Client: The target is a DNA-(apurinic or apyrimidinic site) lyase from Planctomycetia: MPEGHKTHFLARQHTDWFAGQSLKVTSPQGRFRGDARKVSGRVMDRCEAIGKHLFYHFENDRLIHVHLGRYGKYRMHSTPPPAPVGLVRMRWVGQTWSLDLNGPTTCRVIDRQTREEVIGKLGPDPLAEGSPARKKALVWETVRVSGKPIGALVLDQSVVAGVGNIFRAELFFELGLDPRTPGIELGKATFDSLWKSLVKMMRTGLKYGKIITVTAKEAGAPRATLEGRDRFRVYGKASCPRCDRSIETIEIAARKLYWCPGCQG

The starting nanobody, numbered sequentially along its chain, is: EVQLVESGGGVVQPGGSLRLSCVASRIPVRFNNMAWYRQTPGNQRDWLATILFGGDTEYADSVKGRFTVSRDNAKNTVYLQMNSLRPEDTALYYCRDTFFDYWGQGTLVTVSS

Consultant: Every structure and binding effect here is a prediction, not an experimental finding.

Client: The first trial is Pro28Arg + Arg30Ser, in CDR1. Keep or toss?

Consultant: Toss; predicted binding worsens. Pro28 nestles against the target's Trp17, Met76 and Trp97, while Arg30 forms a salt bridge with target Asp16. The variant cannot be placed reliably, but burying a charge and removing that bridge could both hurt.

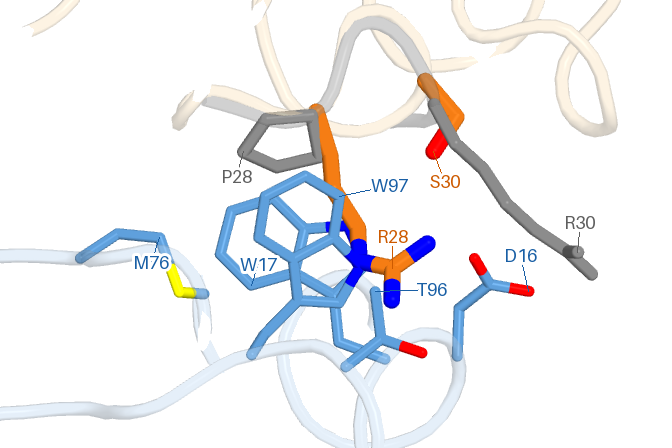
Pro28Arg + Arg30Ser, overlaid on the earlier pose near Asp16, Trp17 and Trp97, with old side chains gray, new ones orange and target residues blue. Here and below, any dashes link polar atoms that lie close in one sampled model; the description keeps to bonds found in a majority of the models.

Client: How does Pro28Gly + Phe31Thr change affinity?

Consultant: It probably lowers it, and the binding position becomes uncertain. Glycine may loosen CDR1 and vacate proline's hydrophobic patch, while threonine replaces a ring resting against target Asp16.

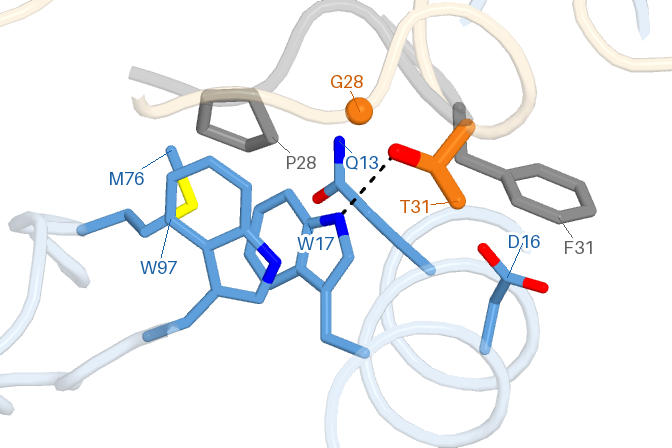
Pro28Gly + Phe31Thr beside target Gln13, Asp16 and Trp17.

Client: Does Phe31Val + Glu58Tyr reduce affinity?

Consultant: Yes, it is predicted to, with no dependable placement. In CDR2, Glu58 hydrogen-bonds to the target's Tyr208 and Ala224 backbone, which tyrosine may not manage. Valine also shrinks the side chain next to target Asp16, so the blame is unclear.

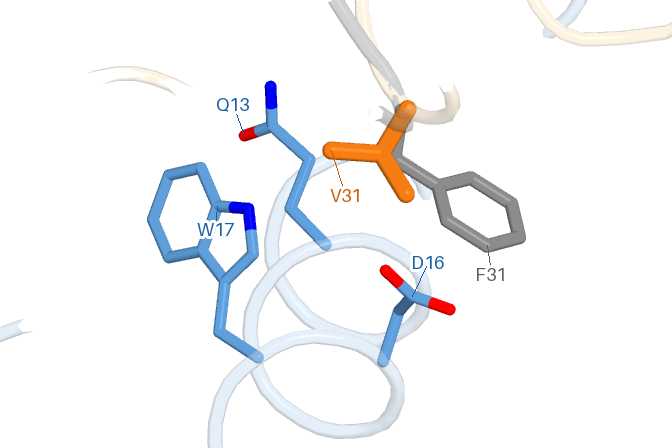
Phe31Val near target Gln13, Asp16 and Trp17.

Client: Would you expect Arg26Ser + Phe31Asn + Phe100Tyr to help engagement?

Consultant: Yes, it should help greatly, and this becomes the working design. Ser26 trades arginine's hydrogen bond to target Ser78 for a backbone pairing with His77. Asn31 retains the backbone bond to target Gln13 and adds a hydrogen bond to Asp16, a natural partner for an amide. In CDR3, Phe100 touches only target Met76, whereas Tyr100 also meets Trp17 and Tyr74 and hydrogen-bonds to Gln13. Better-matched polar groups plausibly explain the gain, though no swap earns sole credit.

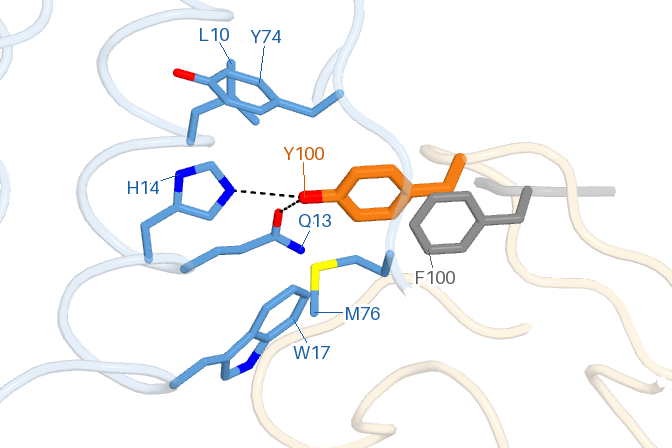
Phe100Tyr among target Gln13, Trp17, Tyr74 and Met76.

Client: Where does Arg30Leu + Asn33Trp + Phe99Val land relative to the working design?

Consultant: Far below it in the predictions. Leu30 gives up the salt bridge to target Asp16. Trp33 reaches the target's Tyr208, Lys210 and Ala224 but loses asparagine's bond to the Tyr208 backbone. Phe99 spans target Lys6, Phe9, Leu10 and Gly209, of which valine reaches only Phe9. Added bulk apparently cannot repay these losses.

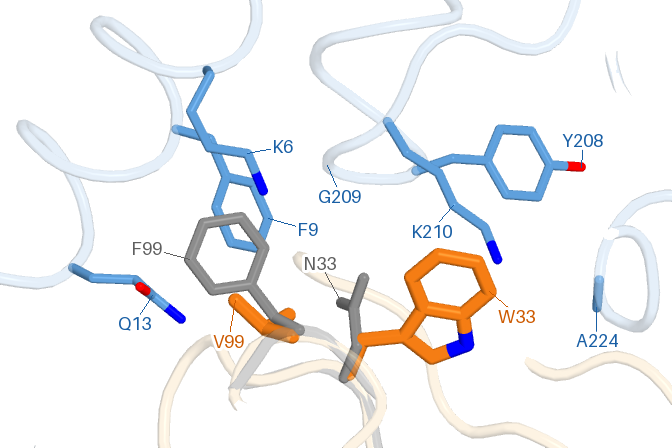
Asn33Trp + Phe99Val near target Lys6, Phe9 and Tyr208.

Client: Ser26Arg + Pro28Asn + Glu58Phe: keep or toss?

Consultant: Toss; modelled binding worsens sharply. Arg26 returns to target Ser78, abandoning the His77 backbone pairing. Polar Asn28 stays by the target's tryptophans but leaves Met76. Phe58 still touches target Tyr208, without glutamate's hydrogen bonds. Any of these could contribute.

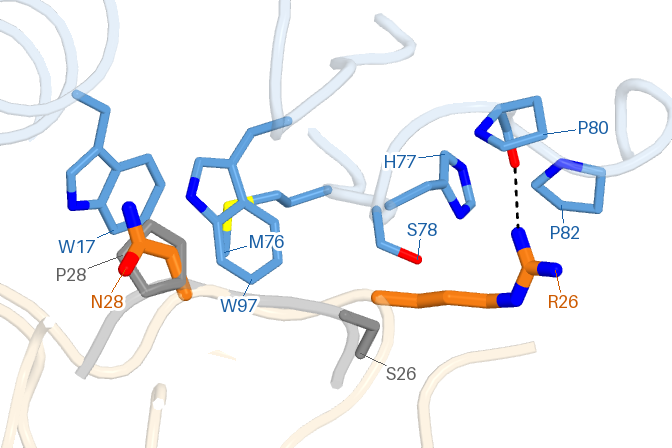
Ser26Arg + Pro28Asn near target Trp17, His77, Ser78 and Trp97.

Client: How does Asn33Arg + Tyr100Val change affinity?

Consultant: It probably lowers it a lot, and no trustworthy complex emerges. Arginine may be too long for Asn33's spot between target Phe9 and Tyr208. Valine lacks both tyrosine's broad ring and a hydroxyl to offer target Gln13.

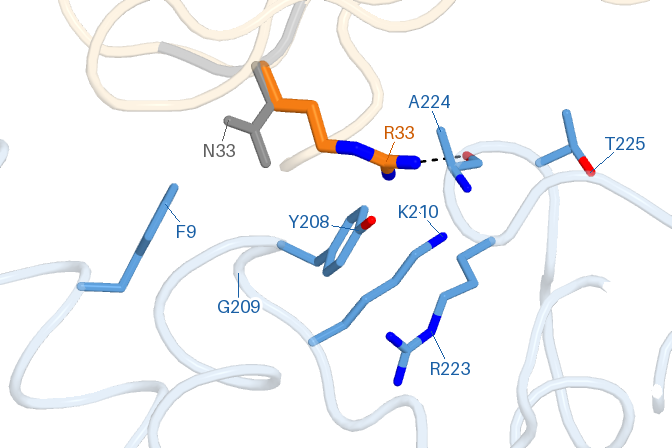
Asn33Arg near target Phe9, Tyr208 and Lys210.

Client: Does Pro28Lys + Phe99Leu reduce affinity?

Consultant: Yes, severely, by prediction. The placement is unresolved, so I can only infer that lysine suits the target's tryptophan patch poorly, or that leucine cannot match Phe99's coverage around target Phe9 and Leu10.

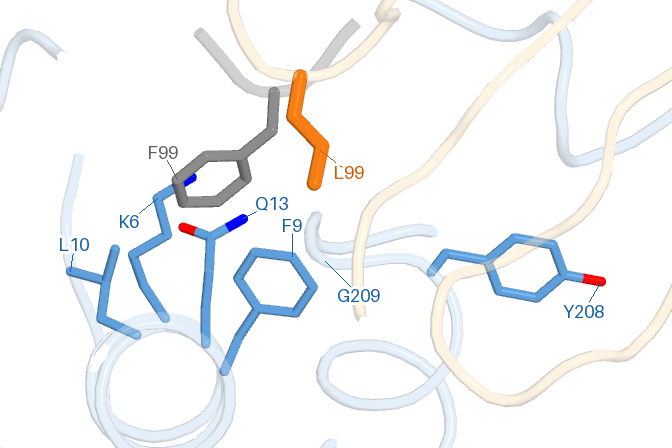
Phe99Leu near target Lys6, Phe9 and Leu10.

Client: Would you expect Asn31His + Tyr100Val to help engagement?

Consultant: No, it should hinder it badly, again leaving the placement in doubt. Histidine may not reproduce Asn31's bond to target Asp16. Valine at binder position 100 recurs in another large loss, making it suspect, though it never appears alone.

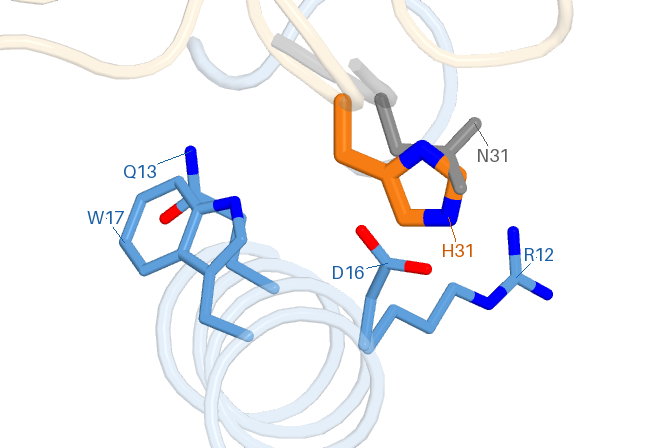
Asn31His beside target Gln13, Asp16 and Trp17.

Client: Where does Ile27Leu + Tyr102Asp land?

Consultant: About on par in predicted binding, so the working design stays. Leu27 holds target Met76 but lets go of Trp17. Asp102 loses tyrosine's contact with target Arg75 and its bond to the Met76 backbone. The binder's Asp56 also loses its salt bridge to target Lys207. The contacts don't explain why this costs so little.

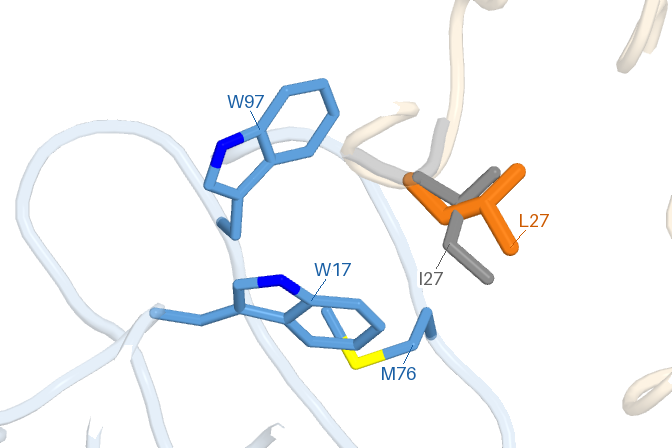
Ile27Leu near target Trp17, Met76 and Trp97.

Client: Asn33Val + Leu52Pro: keep or toss?

Consultant: Toss; computed binding worsens. Val33 still meets target Phe9, but its side chain cannot hydrogen-bond to the Tyr208 backbone. Leu52 lies against target Lys207 and Tyr208, whereas proline only grazes Lys207. A new salt bridge from binder Glu58 to that lysine apparently fails to compensate.

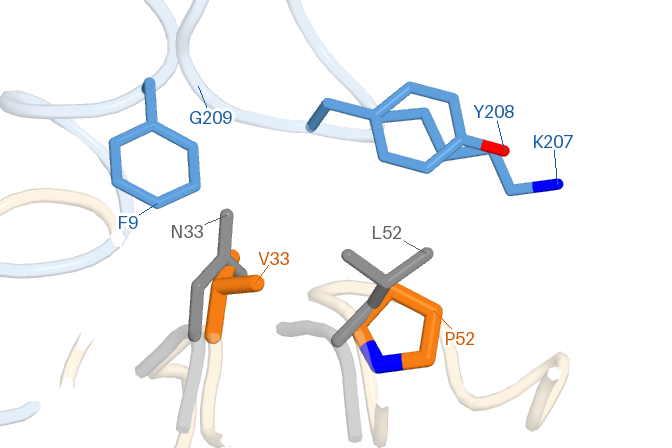
Asn33Val + Leu52Pro near target Phe9, Lys207 and Tyr208.

Client: How does Phe53Ser + Glu58Phe change affinity?

Consultant: It probably raises it, and both swaps enter the working design. In CDR2, Ser53 keeps target Phe9 but drops the ring's contacts with Arg12 and Gln13. Phe58 lies against target Tyr208 and Ala224, without hydrogen bonds. These thinner contacts don't account for the gain, although they show that Glu58 is replaceable here.

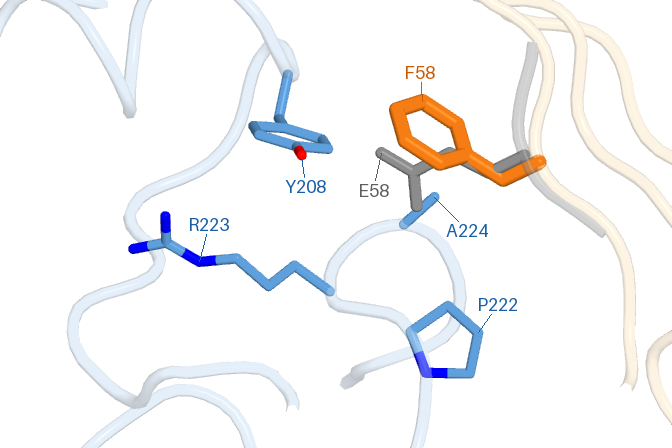
Glu58Phe beside target Tyr208, Arg223 and Ala224.

Client: Does Phe58Glu + Thr98Glu reduce affinity?

Consultant: No, it is predicted to raise it, so both carry forward. The restored Glu58 hydrogen-bonds to the target's Tyr208 and the backbone of Arg223 and Ala224. In CDR3, Thr98 has no lasting contact, while Glu98 just brushes target Lys210 and Ala224. The hydrogen bonds may help, as may negative charge near lysine, but their shares are unknown.

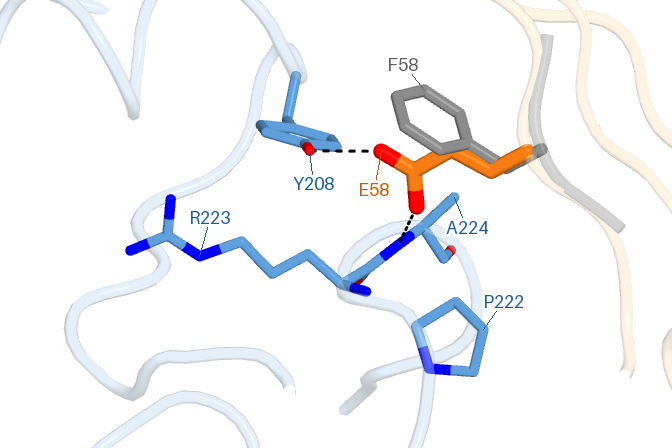
Phe58Glu beside target Tyr208, Arg223 and Ala224.

Client: Would you expect Pro28Asn + Tyr100Leu to help engagement?

Consultant: No, it should hinder it greatly. Asn28 keeps both target tryptophans and adds Met76, but Leu100 holds none of tyrosine's contacts. Binder Ser26 and Ile27 lose their grip too, suggesting that Tyr100 may help seat CDR1.

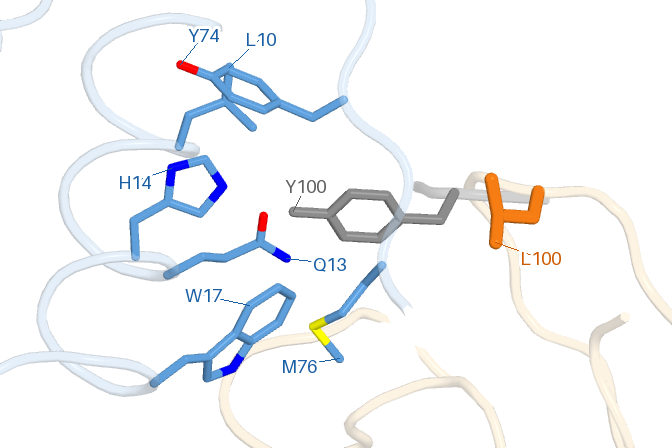
Tyr100Leu among target Gln13, Trp17, Tyr74 and Met76.

Client: Where does Ser26Leu + Tyr59Lys land?

Consultant: Below the working design, as modelled. Leu26 preserves serine's backbone pairing with target His77, and Lys59 in CDR2 skims target Pro222 as tyrosine does. The unchanged contacts leave the drop unexplained.

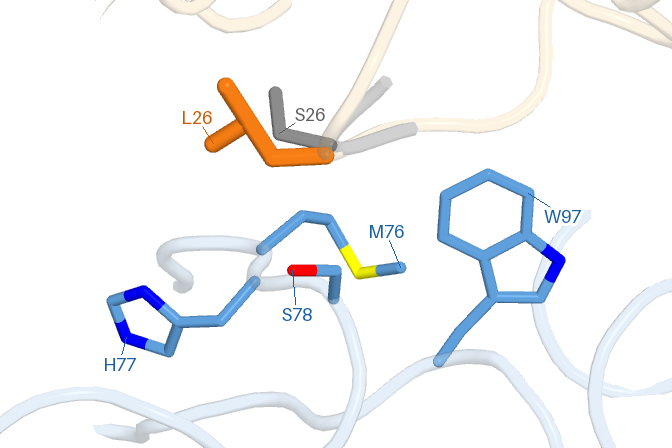
Ser26Leu near target His77 and Ser78.

Client: Which design comes out best overall?

Consultant: The one carrying Arg26Ser + Phe31Asn + Phe53Ser + Thr98Glu + Phe100Tyr, predicted to bind far better than the start, with a confidently modelled interface: EVQLVESGGGVVQPGGSLRLSCVASSIPVRNNNMAWYRQTPGNQRDWLATILSGGDTEYADSVKGRFTVSRDNAKNTVYLQMNSLRPEDTALYYCRDEFYDYWGQGTLVTVSS

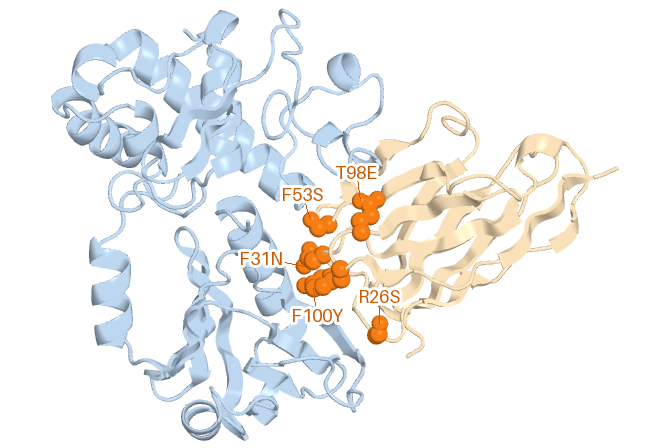
The final complex, with the target pale blue, the binder pale orange and side chains differing from the start as orange spheres.

Client: What does this target want from a binder?

Consultant: The predictions favor aromatics in CDR3: Tyr100 to hydrogen-bond with target Gln13 and fit against Trp17, Tyr74 and Met76, and Phe99 to cover Phe9 and Leu10. In CDR1, they favor small Ser26 beside target His77, compact Pro28 against Trp17 and Trp97, Arg30 and Asn31 as polar partners for Asp16, and Asn33 for the Tyr208 backbone. In CDR2, they favor Leu52 against target Lys207 and Tyr208 and Glu58 as a hydrogen-bonding partner, though phenylalanine can serve there. Binder positions 27, 53 and 102 look more forgiving.

They argue against aliphatic replacements at binder positions 99 and 100, replacing Pro28 with glycine or a polar or charged residue, and giving up the polar bonds of Arg30 or Asn33. Because the swaps come in combinations, each preference remains an inference.